# Side-chain changes in an antibody Fv against a Fur family regulator

A phenylalanine on a helix, with a second phenylalanine beside it and a glutamate one turn away, was the landmark of this site. The target was a bacterial Fur family transcriptional regulator, and the binder was an antibody Fv. Every structure and every effect on binding described here was computed, not measured in an experiment.

Target sequence: MKKMTIQEDLKEKGLKSTKHRMAILDILVKKDHPISAEQIFFEIQEMDVAINLSTVYRNLEVLVEKSMVTKLTLSGDNRSVYEYNRMVHRHYLICLGCKKILAIEHCPIKKYEQQIESETDYKIVGHKLDLYGYCPECREK

Starting design: VH: QVQLVQSGAEVKKPGASVKVSCKASGYTFTDYNIHWVRQAPGQGLEWMGYIIPIFGLSKYNEKFKGKATMTSDTSASTAYMELSSLRSDDTAVYYCARPPPNGDDAFAYWGQGTTVTVSS VL: DIVMTQSPSTLSASVGDRVTITCKASQSVDDNLAWYQQKPGKAPKLLISDATNLESGVPSRFSGSGSGTEFTLTISSLQPDDFATYFCQQHKRTPFTFGQGTKLEIK

The two are predicted to dock like this:
Amino acid sequence: MKKMTIQEDLKEKGLKSTKHRMAILDILVKKDHPISAEQIFFEIQEMDVAINLSTVYRNLEVLVEKSMVTKLTLSGDNRSVYEYNRMVHRHYLICLGCKKILAIEHCPIKKYEQQIESETDYKIVGHKLDLYGYCPECREK
Amino acid sequence: QVQLVQSGAEVKKPGASVKVSCKASGYTFTDYNIHWVRQAPGQGLEWMGYIIPIFGLSKYNEKFKGKATMTSDTSASTAYMELSSLRSDDTAVYYCARPPPNGDDAFAYWGQGTTVTVSS
Amino acid sequence: DIVMTQSPSTLSASVGDRVTITCKASQSVDDNLAWYQQKPGKAPKLLISDATNLESGVPSRFSGSGSGTEFTLTISSLQPDDFATYFCQQHKRTPFTFGQGTKLEIK
């Protein structure tokens, strides 16, 4: 299927293409990992767009509600991170020391889910799984 | 109940500096930028720039770079603007202002203004 | 910089009149235009944002229209409290800029 532009996706979701919403989405589309609202806000300062942090949060809430953006709330770090919704199932490895986030290429429990379906006759329709630990630099401390 | 309360009027001689304060209340200080707008006697309004409190960074109208320095103290919920090397044409009322809750870059909340008079 | 030009500079009118003030932008600001009222010795008061959005607490006799480069503030039936100076401001991009003002005077 052909990839929709940001503007086309907004129109399909019934959202106005405001200057702030476009700036936020332009940043998120280019990221290969989730980032915080504060990081989005910081990166917008390099653009010719004035924006408030409250505006970033408000737009992210709307975009999450409309499923254009995915919100992840990290355990142990009471802050949320956001990514453009590419309709791809992803899991993350989070360093508890430095808070680095590494994407895991494959769903680690797909075969286990199939086993549980076979044993229980349930149909599994989803799961939540991220991993927490210490990166090589932080584990030595 | 958003409020911006500015420091009192100042009379200065040419070459001096002045620091105007803007104390914010009724909202989370780091959620909004604080803008500065000046109005010379009998003149219109002129946007000077803003402070980004969460980062401690400022953005300036090019016209006021080198003249104005904008800072904030997050623990005091206060924004500051310092004007250096004052000249008589710096005589004006200086306002701090904040955008509305919905994120437009209009100014819904204004301080009462601080009159700075520069005379020899 | 986006230059904002208001007309007229001064407008004389009587209580009950319908008045209009116009604001032209040197380039498109889409709908990113605000209107302010300012009385002597007071800070500006926001009346309208985004060209047409009436600020909370502003009387419904105030309305805004336009987009792109031409905008209008209308007061449908002038009241004594409305004699003031009015400014437009573009809020599309920095530096934000104001019109020179329109003084609305009692006839």

Numbering is sequential along each chain. Binder residues carry VH or VL, and all others belong to the target.

At the start, that phenylalanine, F41, lay against VH I52, VH I54 and VH F55 of CDR-H2. CDR-H1 ran along target I51 to S54, while target K19 was held between CDR-H3 and CDR-L3. Each round was compared with the working design, meaning the best variant up to that point.

## Round 1: VH F55->M

VH F55->M, in CDR-H2, left predicted binding about the same. The phenylalanine had rested against target F41 and F42, and methionine covered both while also reaching Q45. A flexible nonpolar chain apparently could stand in for the ring, but it offered no clear advantage, so VH F55 stayed.

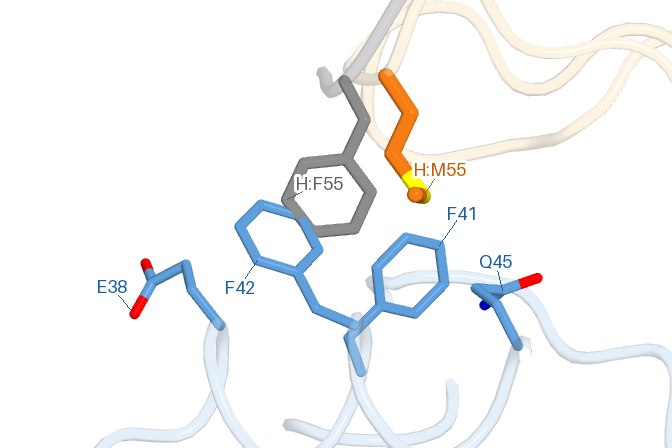
VH F55->M, with the old side chain in gray, the new one in orange, and target E38, F41, F42 and Q45 in blue. Only one of the repeated predictions is pictured each time, with dashes for its possible hydrogen bonds; the description keeps to bonds found in a majority of the models.

## Round 2: VH N33->E

The CDR-H1 change VH N33->E was computed to be unfavorable and was dropped. Asparagine had hydrogen-bonded to the backbone of target I51, and its own backbone bonded to N52. The glutamate variant could not be placed reliably on the target. A longer, charged side chain that cannot donate a hydrogen bond was probably a poor partner for that backbone.

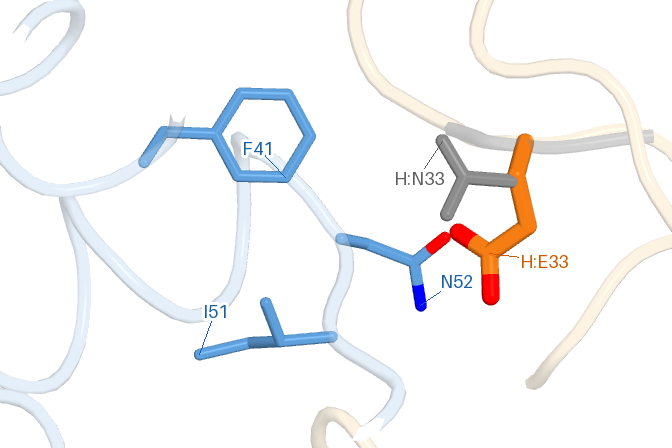
VH N33->E, laid onto the earlier design's pose, with target F41, I51 and N52.

## Round 3: VH I54->F

With VH I54->F in CDR-H2, the Fv was predicted to bind better, and this became the working design. Isoleucine had touched only target F41, whereas phenylalanine lay against E38, F41 and L53. The broader ring seemed to fill this patch more completely, outweighing the loss of packing between VH D105 and target A50.

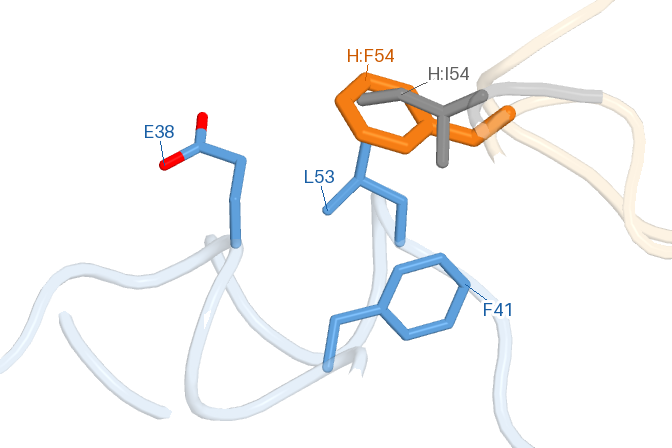
VH I54->F beside target E38, F41 and L53.

## Round 4: VH F54->P

VH F54->P came out behind in the prediction, so phenylalanine remained. Proline gave up the contacts with target E38, F41 and L53 and made no lasting ones of its own. VH D31 also lost its backbone hydrogen bonds to L53 and S54, and VH Y32 came away from S54. New packing elsewhere, including VH F55 on L53 and VH L57 on F42, did not compensate. The rigid proline may have altered how both loops sat.

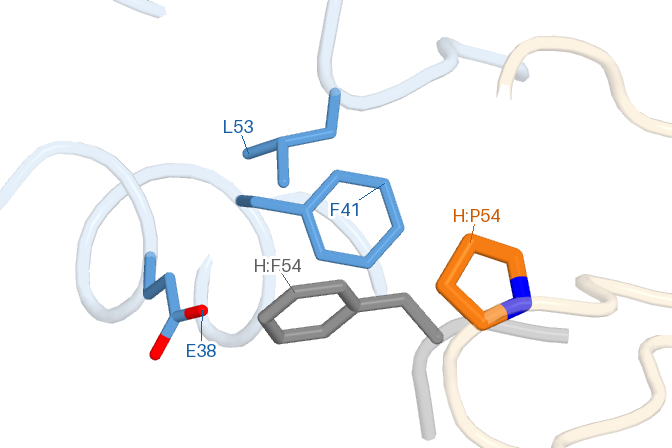
VH F54->P with target E38, F41 and L53.

## Round 5: VH P99->G

VH P99->G, in CDR-H3, gave a far poorer predicted binder and was discarded. Proline had only grazed target N52, yet with glycine no dependable binding arrangement emerged. That faint contact does not explain so large an effect. Possibly the proline held CDR-H3 in shape and glycine let it loosen.

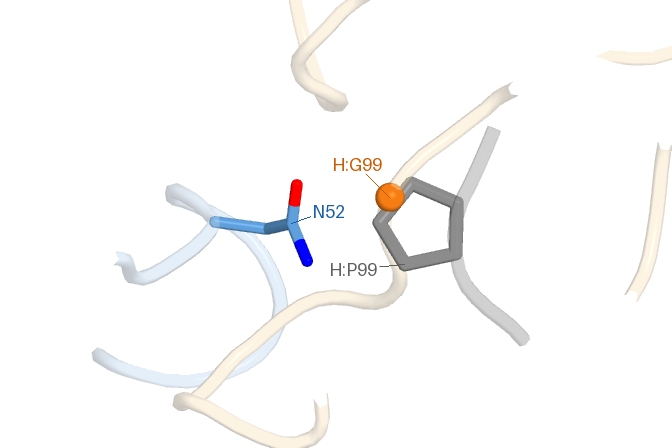
VH P99->G, superimposed on the earlier design's pose, near target N52.

## Round 6: VH F55->Y

The variant with VH F55->Y was predicted to bind worse and was not kept. Tyrosine preserved the packing against target F41 and F42 and added a hydrogen bond to the backbone of E38, so the contacts alone do not explain the result. Taking the hydroxyl out of water may have cost more than the bond returned, a cost that phenylalanine and methionine would avoid.

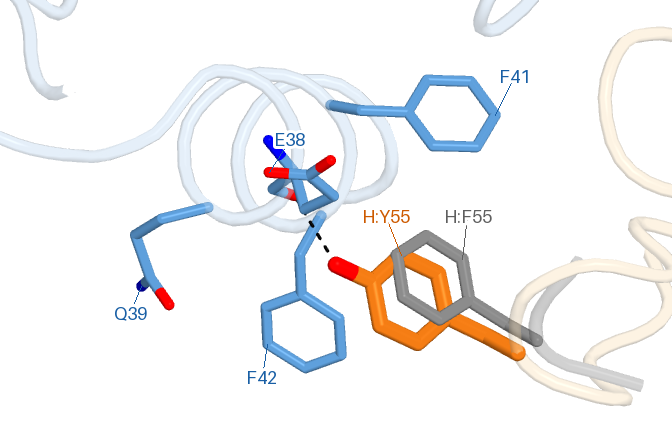
VH F55->Y among target E38, Q39, F41 and F42.

## Round 7: VH D105->W

In CDR-H3, VH D105->W was computed to be strongly unfavorable, and aspartate stayed. It had formed a salt bridge with target K19, while the tryptophan variant had no trustworthy placement. The change removed the lysine's charge partner and added considerable bulk, and either could have been responsible.

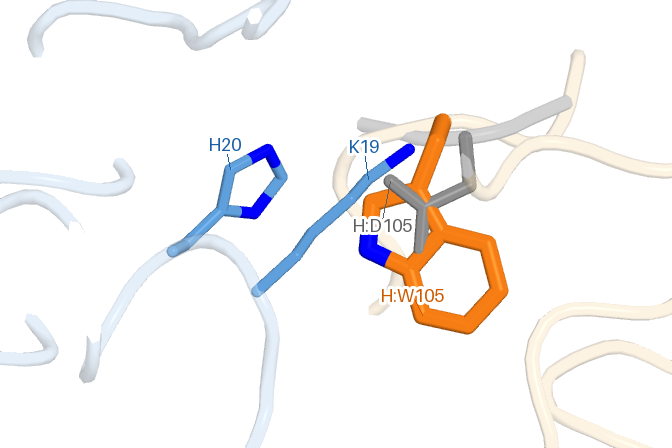
VH D105->W near target K19 and H20.

## Round 8: VH D31->L

VH D31->L, in CDR-H1, came out ahead in the prediction and was carried forward. Aspartate had engaged target L53 and S54 only through backbone-to-backbone hydrogen bonds. Leucine kept these, added a bond from its backbone to S54, and settled against L53, S54 and Y57. The backbone of VH N102 also gained a hydrogen bond to target R58. A nonpolar side chain probably made use of helix surface that aspartate had left uncovered.

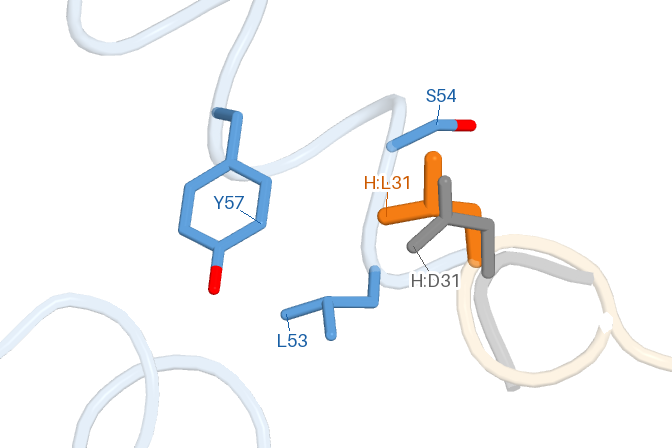
VH D31->L with target L53, S54 and Y57.

## Round 9: VL K92->W

The CDR-L3 change VL K92->W produced a better predicted binder and joined the working design. The backbone hydrogen bond to target K19 persisted, and tryptophan now also lay against that residue. An indole ring suits the long hydrocarbon stem of a lysine, and removing a positive charge near K19 may have helped too.

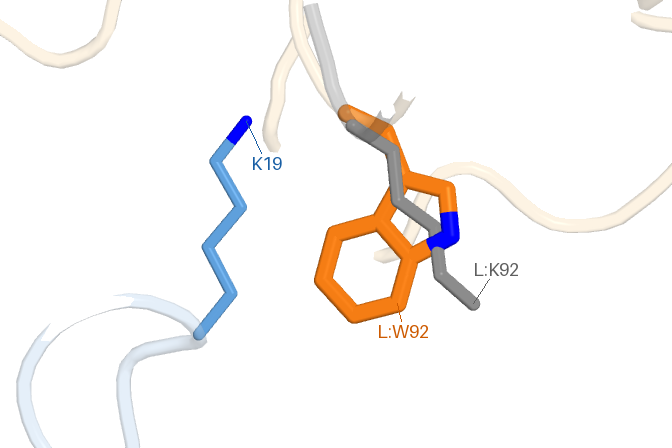
VL K92->W next to target K19.

## Round 10: VH I52->L

VH I52->L, in CDR-H2, was computed to be unfavorable and was set aside. Leucine touched target F41 and Q45 as isoleucine had, but other contacts shifted. VH F54 lost F41, VH F55 lost the Q45 contact it had by then, and VH D104 lost a hydrogen bond to H20. Packing gained on target N52, K19 and D48 did not make up for this. Moving the side chain's branch point outward may have displaced the neighboring rings.

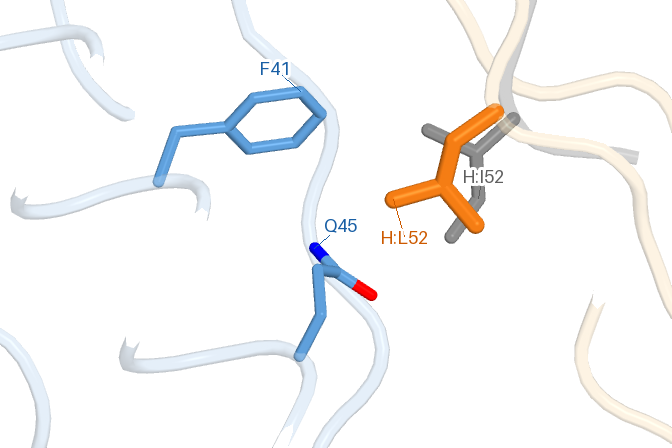
VH I52->L beside target F41 and Q45.

## Round 11: VL R93->I

The prediction was essentially unchanged by VL R93->I in CDR-L3, so arginine remained. It had only brushed target K19, and isoleucine made similarly faint contact with K19 and D48. This side chain seemed too peripheral to matter much.

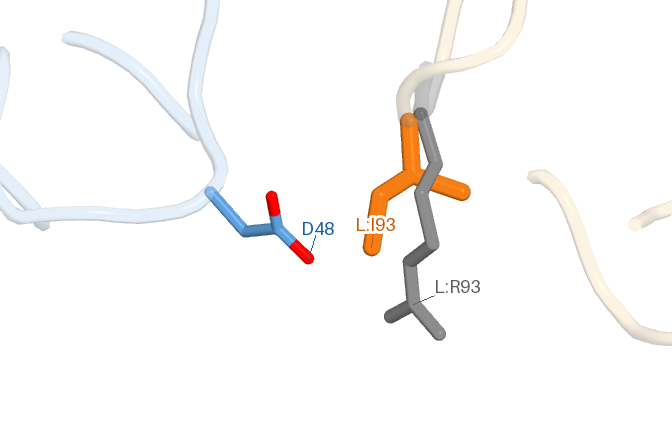
VL R93->I near target D48.

## Round 12: VH D104->S

VH D104->S, in CDR-H3, came out about level in the prediction and was not adopted. Aspartate had hydrogen-bonded to target H20 and leaned against it, while serine held no consistent contact. The interaction apparently added little, perhaps because water could satisfy both partners about as well.

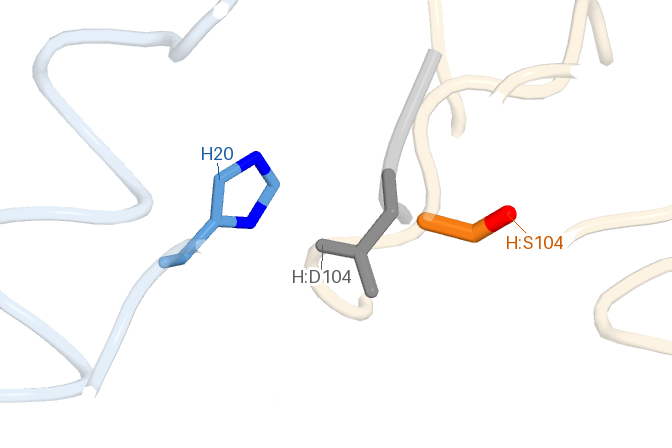
VH D104->S with target H20.

## Round 13: VH L31->G

With VH L31->G, the Fv was predicted to bind worse, and leucine was retained. Glycine preserved the backbone hydrogen bonds but lost the packing against target L53, S54 and Y57. This suggested that leucine's own surface mattered in round 8, beyond the removal of a charge, although glycine's flexibility may also have hurt.

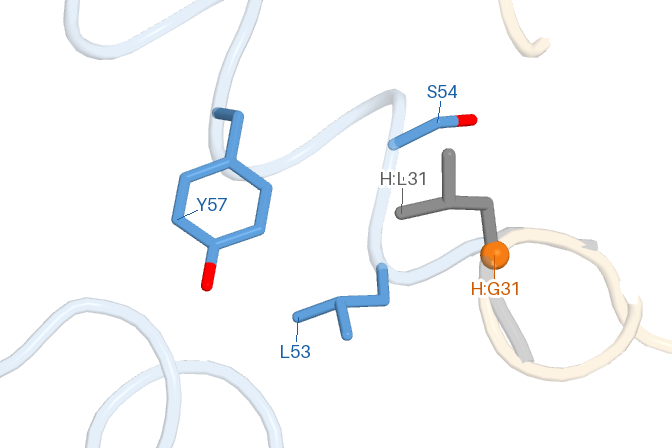
VH L31->G alongside target L53, S54 and Y57.

## Round 14: VH I52->V

VH I52->V was computed to be roughly neutral, and isoleucine stayed. The shorter valine still met target F41 but no longer reached Q45, and VL R93 gained a salt bridge with target D48. Unlike leucine, valine shares isoleucine's branching next to the backbone, so shape may have counted for more than size here.

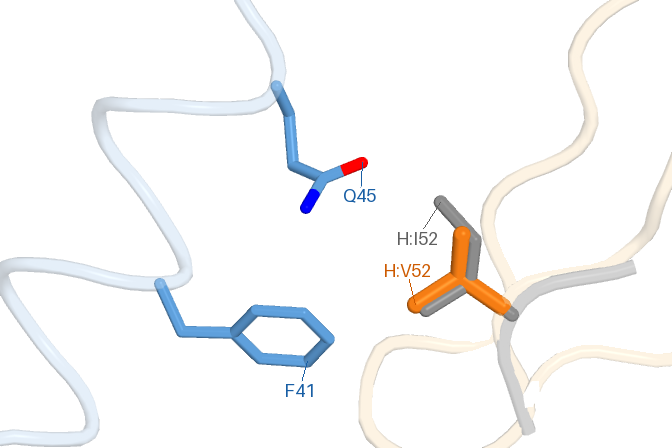
VH I52->V with target F41 and Q45.

## Round 15: VH T30->Y

VH T30->Y, in CDR-H1, gave neither a better nor a poorer predicted binder, leaving the working design as it was. Threonine had scarcely reached target L53, whereas tyrosine rested against it. With VH L31 and VH F54 already on L53, further coverage may have been redundant.

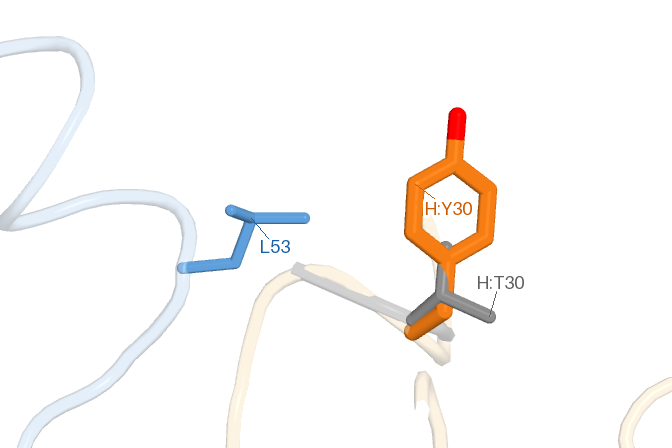
VH T30->Y next to target L53.

## Round 16: VH F54->R

VH F54->R came out far behind in the prediction and was rejected. Phenylalanine had covered target E38, F41 and L53. Arginine still touched F41 and L53 and formed a salt bridge with E38, so the contacts did not account for the drop. Plausibly, a charge was costly to bury in this largely nonpolar patch, and the flexible chain fitted less well than a ring.

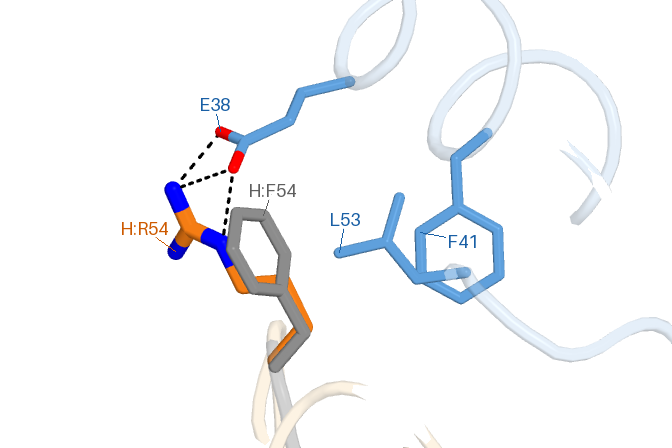
VH F54->R among target E38, F41 and L53.

## The design with VH D31->L, VH I54->F and VL K92->W

The best design overall was the one reached in round 9. It carried these three changes and was predicted to bind far better than the start, with a confidently modelled interface.

Final design: VH: QVQLVQSGAEVKKPGASVKVSCKASGYTFTLYNIHWVRQAPGQGLEWMGYIIPFFGLSKYNEKFKGKATMTSDTSASTAYMELSSLRSDDTAVYYCARPPPNGDDAFAYWGQGTTVTVSS VL: DIVMTQSPSTLSASVGDRVTITCKASQSVDDNLAWYQQKPGKAPKLLISDATNLESGVPSRFSGSGSGTEFTLTISSLQPDDFATYFCQQHWRTPFTFGQGTKLEIK

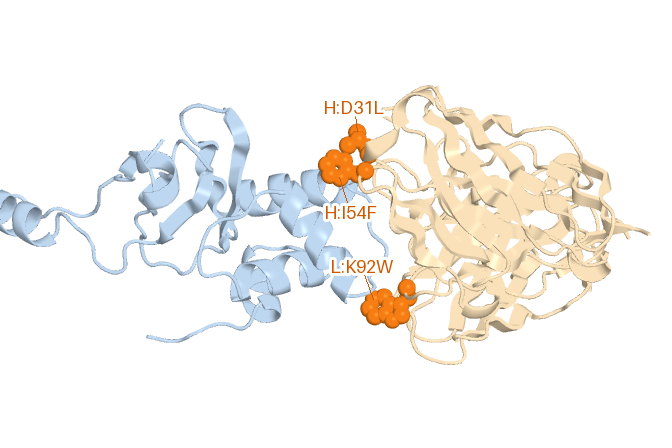
The whole final complex, with the target in pale blue, the binder in pale orange, and VH L31, VH F54 and VL W92 as orange spheres.

## What this target wants from a binder

Around target F41, the predictions favored nonpolar side chains of particular shapes: phenylalanine at VH 54, phenylalanine or methionine at VH 55, and isoleucine or valine at VH 52. Along target I51 to Y57, they favored keeping VH N33 and the CDR-H1 backbone hydrogen bonds, with leucine at VH 31 to cover the helix. At target K19, they favored aspartate at VH 105 for the charge and tryptophan at VL 92 for packing.

The predictions argued against proline or arginine at VH 54, tyrosine at VH 55, leucine at VH 52, glutamate at VH 33 and tryptophan at VH 105. Glycine fared poorly in place of both VH L31 and VH P99, even though the proline hardly met the target. The changes tried at VH 30, VH 104 and VL 93 made little difference. Overall, the predicted gains came with added nonpolar packing beside existing anchors, while both changes that made a new polar bond to target E38 came out behind.